Side-chain substitutions in a minibinder for a PilZ domain protein

The starting design is a helical minibinder of 66 residues, modelled against a PilZ domain-containing protein from Rhizobiaceae.

Target: MSMLMHVADAKPGQPTTLYKHFYIERPCRILVVGQHLKTKKKYRALLRHISIGGAMLDFSANILLPHHFFLEIEGFREEIGSSLVHRRGTELGLRFNMPLETGFVSRLIRMDFASGAI

Starting design: PSPEEIRKGLQVLGVMVMEYKDLAKNAGPEEREKIKEELQEKYASLISDPEYKEIIFKEFREKVSQ

In silico complex, binder last:
């Protein structure tokens, strides 16, 4: 799949489809905050596509996910507050609680080209 | 606080508000107060600056008040 933009149509009532989506392959982690132990656990995943409003991951950890958690993308320090949209097998769809800056997405795409796709 | 710490605090605030809305959906006033306290305790360690943490928790309570 080329990095050509997966242009989301602007249909009302579909927030995760309101933004341009980009296909990417980048390691990431899901940070889950524990309720009673105040623990922070990180689970490895693979980012498959991203927009300023959400992402799709390959996520194979055998755990129950809370509805809200954080996404950490390899190479970036930001912990991105996220909400679970769906989980089907290893497919994990999430929405960002606050849209990402377009500059962040552009930089992410540029780094993916630099690290492996070129 | 640095711009990075500010952005992290806002991300934590957003998660707390969204989680509160889920947990408090059909909760009465006493349960809602307990949920707010539990969420503050749950996320406290993600914000290291104690003054900034208090600002974030104040904003959390304001945003979820009816």
């Amino acid at each position: 799949m080329s990095m050509l933009m997966h242009v989301a149509d602007a249909k009302p009532g579909q927030p995760t489809t309101l933004y341009k989506h980009f296909y990417i392959e980048r390691p990431c982690r899901i940070l889950v905050v524990g309720q009673h132990l105040k623990t922070k656990k990180k689970y490895r995943a693979l980012l498959r596509h991203i927009s300023i409003g959400g992402a799709m991951l390959d996520f194979s950890a055998n755990i129950l996910l809370p509805h809200h958690f954080f996404l950490e993308i390899e190479g970036f320090r930001e912990e991105i507050g996220s909400s679970l949209v769906h989980r089907r097998g290893t497919e994990l769809g999430l929405r960002f609680n606050m849209p990402l800056e377009t500059g962040f997405v552009s930089r992410l795409i540029r780094m993916d080209f630099a690290s492996g796709a070129i | 606080p640095s711009p990075e710490e500010i952005r992290k605090g806002l991300q934590v605030l957003g998660v707390m508000v969204m989680e509160y809305k889920d947990l408090a959906k059909n909760a009465g006033p006493e349960e809602r107060e307990k949920i707010k306290e539990e969420l503050q305790e749950k996320y406290a360690s993600l914000i290291s600056d104690p003054e900034y943490k208090e600002i974030i928790f104040k904003e959390f309570r304001e945003k979820v008040s009816q």

The binder lays its first two helices across several target strands and their neighboring loops. Helix 1 runs from target R77 and E79, past G81 and F70, to H67 and H68, while helix 2 meets target V33, Q35, K38, K40 and F70. All structures and binding outcomes here come from computation, not from experiment. Each candidate is made from, and compared with, the best design so far, called the reference.

1. The first candidate is R7H/M18N/E41D. In the reference, R7 grazes target E78, M18 rests against target H68, and E41 forms a salt bridge with target K38. By the model, this candidate is less likely to bind. H7 lies against E78, N18 hydrogen-bonds to target N97, and D41 still touches K38 but loses the salt bridge, probably because aspartate is shorter. No single substitution can be assigned the loss.

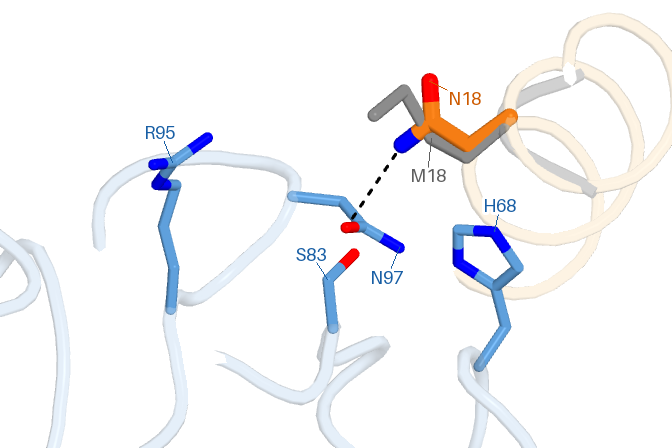
M18N beside target H68, S83, R95 and N97, with the old side chain gray, the new one orange and target residues blue. Dashes in these pictures mark polar contacts in a single prediction; the text counts only contacts that most of the models share.

2. L46I changes a helix 2 leucine that lies against target K40 and F70. The predicted likelihood of binding falls. Isoleucine keeps K40 and reaches target V33, but leaves F70. Although the two side chains are isomers, isoleucine branches nearer the backbone, which may keep it from covering the aromatic ring.

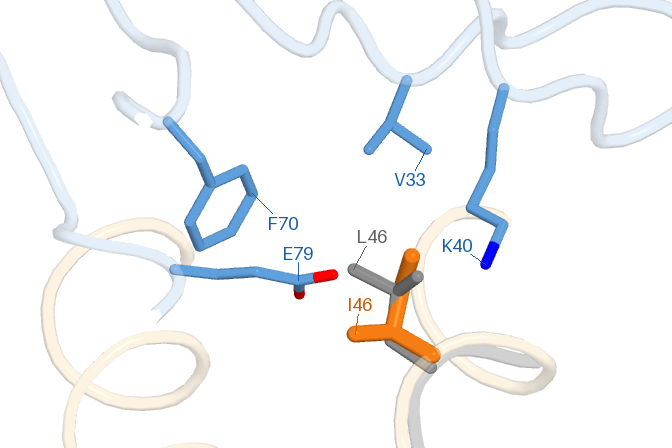
L46I with target V33, K40, F70 and E79.

3. K42L replaces a lysine that touches target V33 and Q35 and hydrogen-bonds to the latter. The model finds binding far less likely and cannot place the binder reliably. Leucine offers hydrocarbon surface, but it lacks the reach and polar tip that seem to suit this edge of the site.

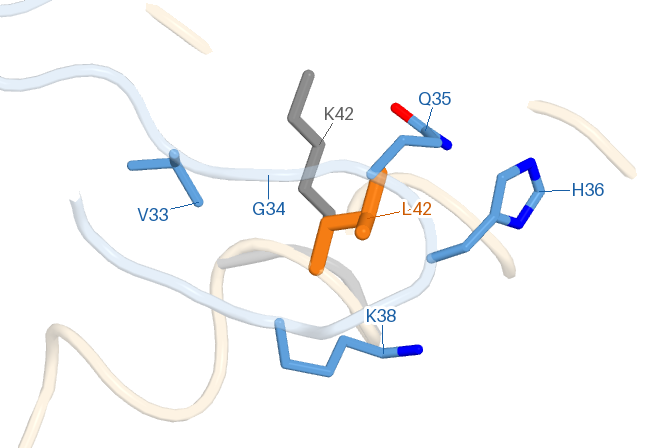
K42L, overlaid on the earlier pose, with target V33, G34, Q35 and K38.

4. K8E/V15A/Y43W alters both helices. K8 pairs with target E79, V15 sits against target F70 and G81, and Y43 covers target V33 and F70. This candidate is much less likely to bind, by the model, and its position is uncertain. Each substitution is a plausible cause: glutamate would face a like charge, alanine would leave a gap, and tryptophan might crowd its neighbors.

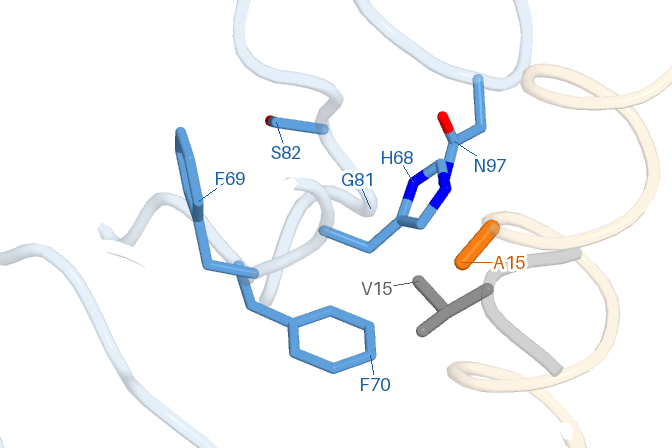
V15A with target H68, F69, F70 and G81.

5. In V15D/M18R/E41Y, the residues replaced contact target F70 and G81, H68, and K38, respectively. Binding becomes far less likely in the prediction, with no dependable placement. Burying an aspartate against a phenylalanine ring is expected to be costly, although the other two substitutions may contribute.

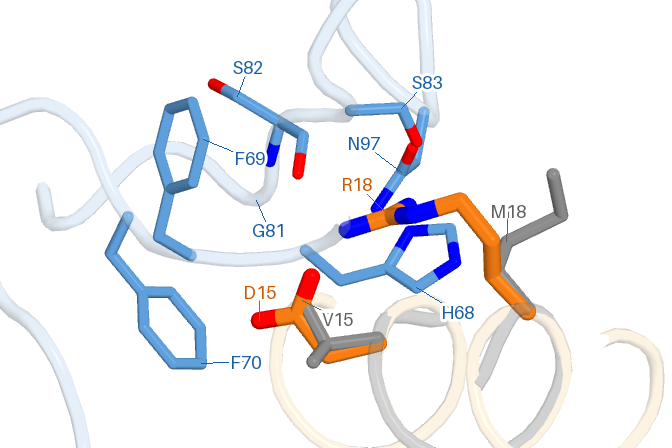
M18R and V15D, overlaid on the earlier pose, with target H68, F70, G81 and N97.

6. E4D/E19K changes two helix 1 glutamates. E4 forms a salt bridge with target R77, and E19 only brushes target Q35 and H68. The model rates the candidate far less likely to bind and settles on no clear arrangement. Shortening one side chain could weaken its ion pair, and reversing the other's charge could disturb its surroundings, but the effects are not separated.

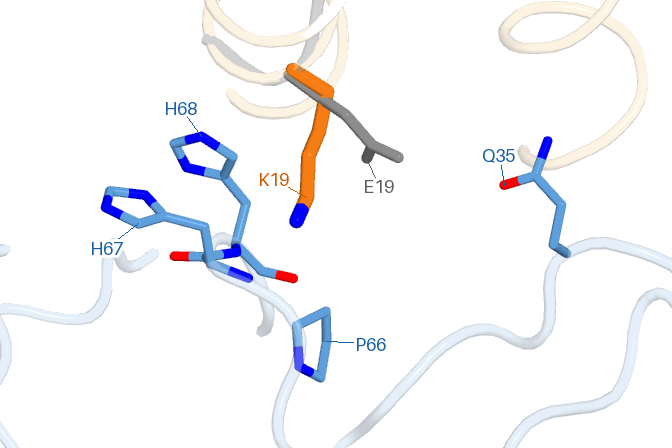
E19K, overlaid on the earlier pose, with target Q35, H67 and H68.

7. V12A/E19L/K42E combines changes at V12, which touches target F70, at E19, near target Q35 and H68, and at K42, against target V33 and Q35. Modelled binding is much less likely, and the complex is poorly defined. The result agrees with the earlier sensitivity of position 42, without showing how much positions 12 and 19 matter.

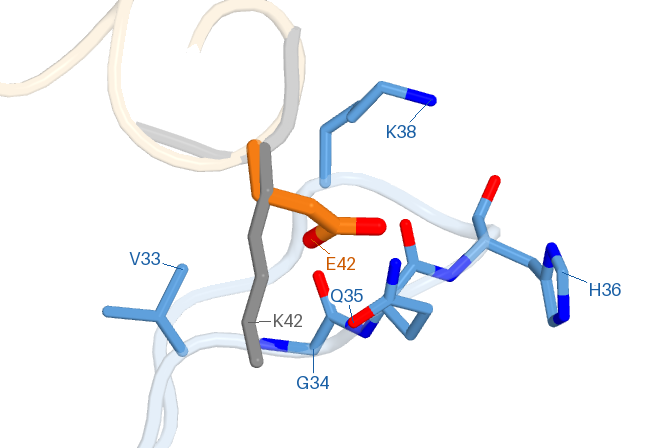
K42E, overlaid on the earlier pose, with target V33, G34, Q35 and K38.

8. E19A removes just the glutamate that lightly touches target Q35 and H68. By the model, the binder is far less likely to bind, and no trustworthy pose emerges. Such faint contacts do not explain so large a loss. The carboxylate may help electrostatically or support the binder's own fold, either of which would also fit the lysine and leucine candidates.

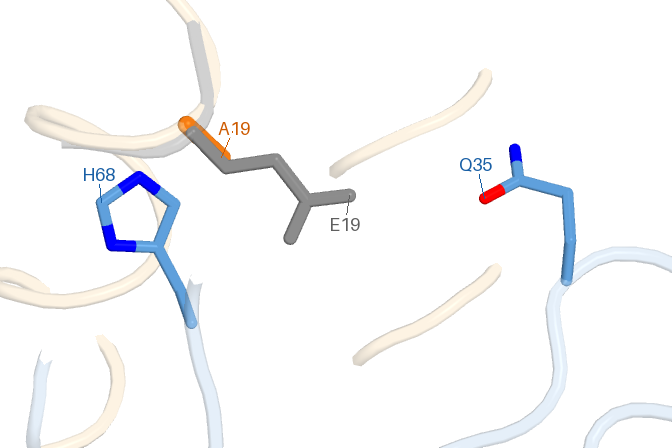
E19A, overlaid on the earlier pose, with target Q35 and H68.

9. E41L puts leucine in place of the glutamate paired with target K38. The candidate is about as likely to bind as the reference, by the model, and is not kept. L41 makes no lasting contact with the target, while binder K42 gains one with target G34. The salt bridge appears dispensable, perhaps because water competes for such ion pairs or because the new contact compensates.

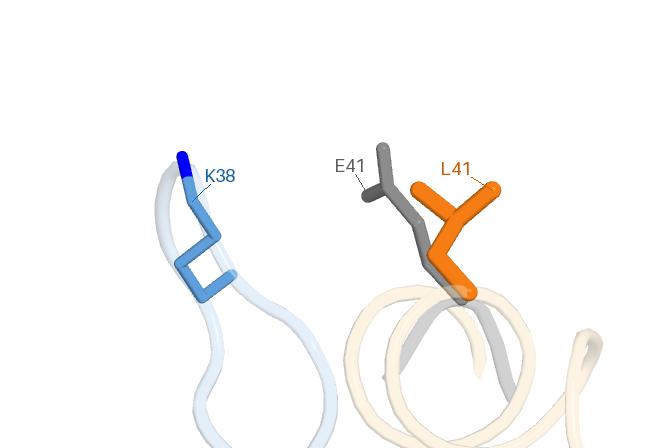
E41L with target K38.

10. M18A trims the methionine resting against target H68. The model finds this candidate more likely to bind, and it becomes the reference. Alanine only skims target H68, S83 and N97. It favors helices and might let helix 1 settle more easily, but the contacts offer no clear explanation.

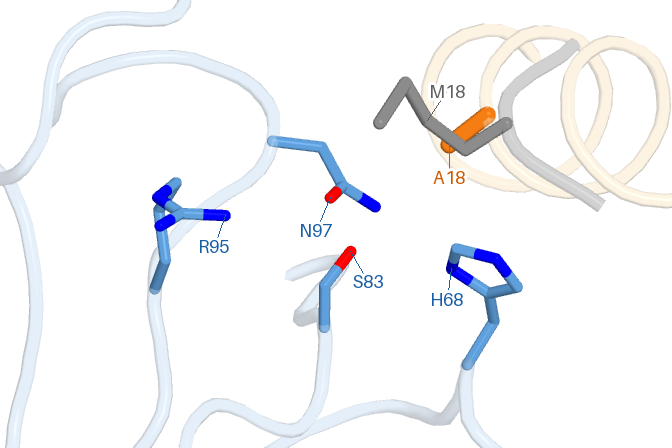
M18A with target H68, S83, R95 and N97.

11. E4R/E59R reverses two charges. E4 pairs with target R77, whereas E59, in helix 3, has no regular contact with the target. Binding is predicted to be more likely, and both substitutions join M18A in the reference. R4 forms a salt bridge with target E79, lies along R77 and hydrogen-bonds to its backbone. These interactions may outweigh the repulsion between the arginines. R59 stays clear of the target, though an indirect contribution cannot be excluded.

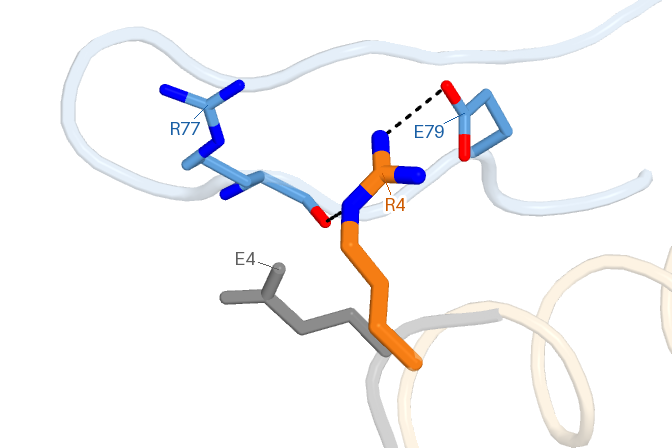
E4R with target R77 and E79.

12. Next comes E19Y/K42R. In the current reference, E19 rests against target H68, and K42 against target V33 and Q35. By the model, binding is far less likely, and the binder's placement is unreliable. Arginine preserves the positive charge, but its broad tip may fit poorly. Loss of E19 could also account for the result, as it did alone in candidate 8.

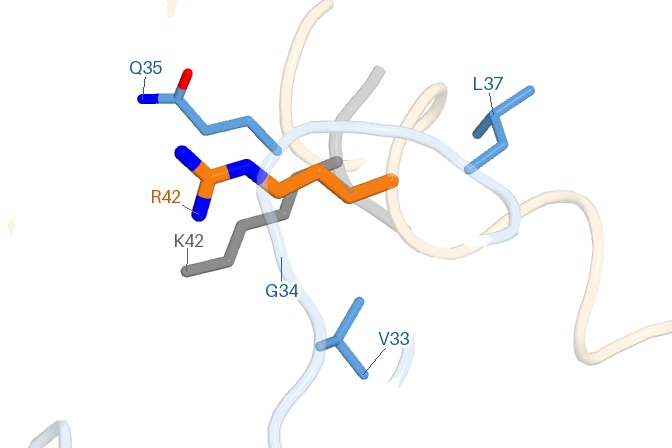
K42R with target V33, G34, Q35 and L37.

13. A18M restores methionine where alanine skims target H68, S83 and N97. The predicted likelihood of binding is essentially unchanged, so the reference keeps alanine. Methionine again lies against H68. The advantage of alanine in candidate 10 therefore seems modest or dependent on the rest of the sequence.

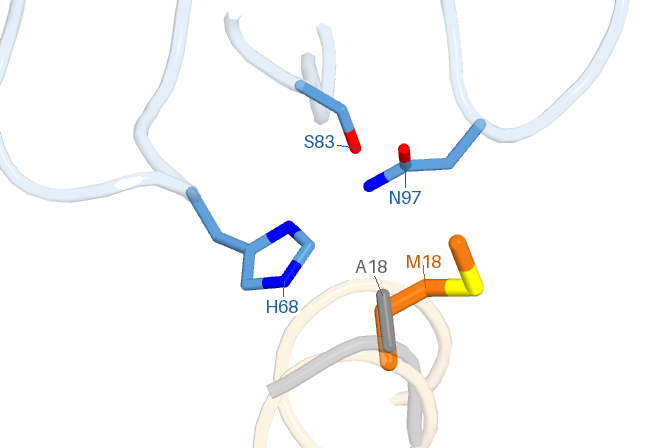
A18M with target H68, S83 and N97.

14. Y43K replaces the tyrosine covering target V33 and F70. The candidate is much less likely to bind in the model, which gives it no well-defined position. A flexible, charged chain is probably a poor substitute for a ring on this hydrophobic patch.

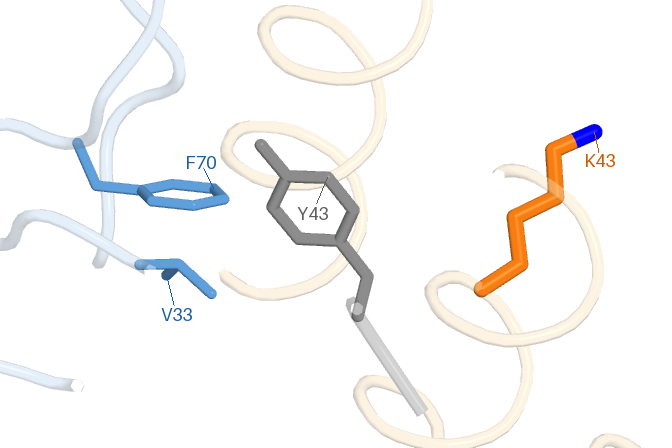
Y43K, overlaid on the earlier pose, with target V33 and F70.

15. A18Q/Y43F changes the alanine near target H68, S83 and N97 and the tyrosine against target V33 and F70. Binding is far less likely, by the model. Yet Q18 touches H68 and F43 retains both of tyrosine's partners, so the contacts leave the loss unexplained. The tyrosine hydroxyl may matter, or glutamine may be unsuitable at position 18.

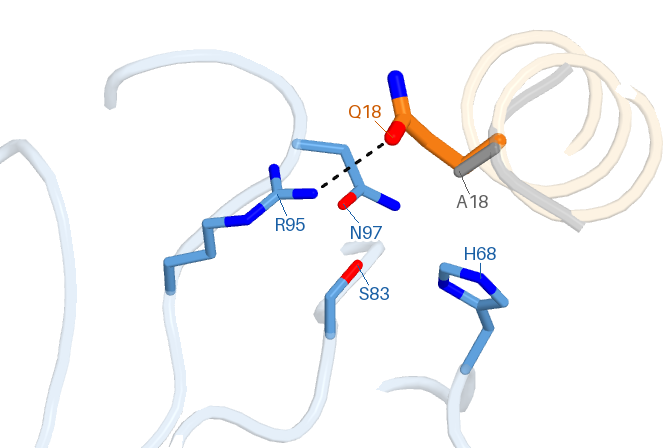
A18Q with target H68, S83, R95 and N97.

16. G14S/S45D/K63L spans three helices. G14 grazes target N97, S45 grazes target L37 and K40, and K63 makes no consistent target contact. The model judges the candidate more likely to bind, and all three substitutions are kept. S14 now rests against target N97 and M98, D45 lightly touches target K38 and K40, and L63 remains off the interface. Serine may fill a small gap and aspartate may complement the lysines, but neither effect is isolated.

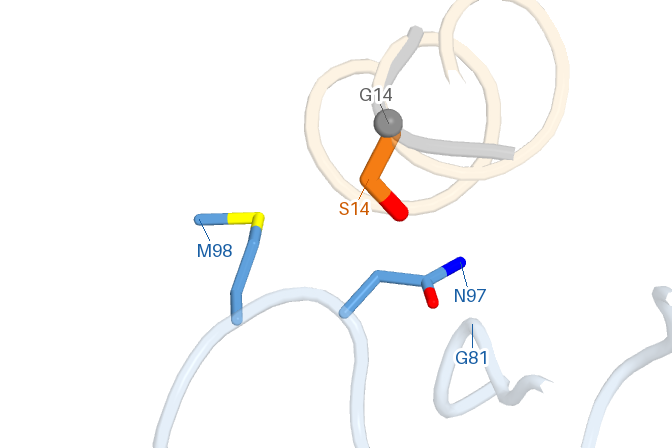
G14S with target G81, N97 and M98.

This last reference is the best design overall. It carries E4R/G14S/M18A/S45D/E59R/K63L and, by the model, is far more likely to bind than the starting design, with a confidently predicted interface.

Final design: PSPREIRKGLQVLSVMVAEYKDLAKNAGPEEREKIKEELQEKYADLISDPEYKEIIFKRFRELVSQ

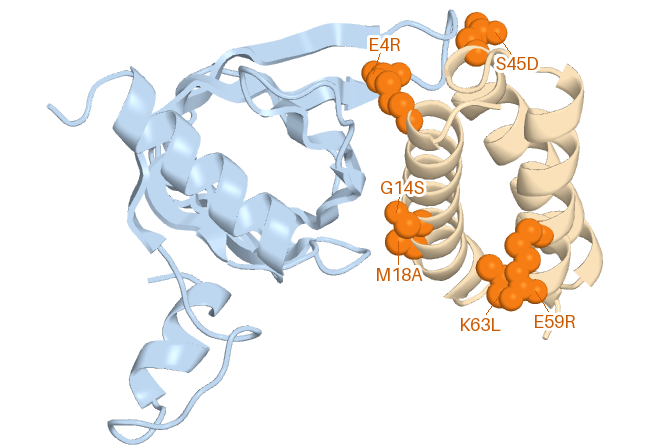
The final complex, with the target pale blue, the binder pale orange and side chains that differ from the start shown as orange spheres.

The predictions favor a hydrophobic center around target F70 and V33, supplied by binder V12, V15, Y43 and L46. Leucine is preferred to isoleucine at 46, and every candidate that replaces a valine or the tyrosine fares much worse, although only Y43K tests one alone. Around this center, binder R4, R7 and K8 offer positive charges to target E78 and E79, and Q11 hydrogen-bonds to the backbone of target G81. Binder L10 and S14 meet target M98, while A18, E19 and D22 gather at target H68.

The model also favors keeping glutamate at binder position 19 and lysine at 42, beside the target's V33 to Q35 stretch. Position 18 accepts alanine or methionine, and the salt bridge from position 41 appears optional. The changes to avoid are charges in the hydrophobic center, an acidic residue facing target E79, and replacement of E19 or K42.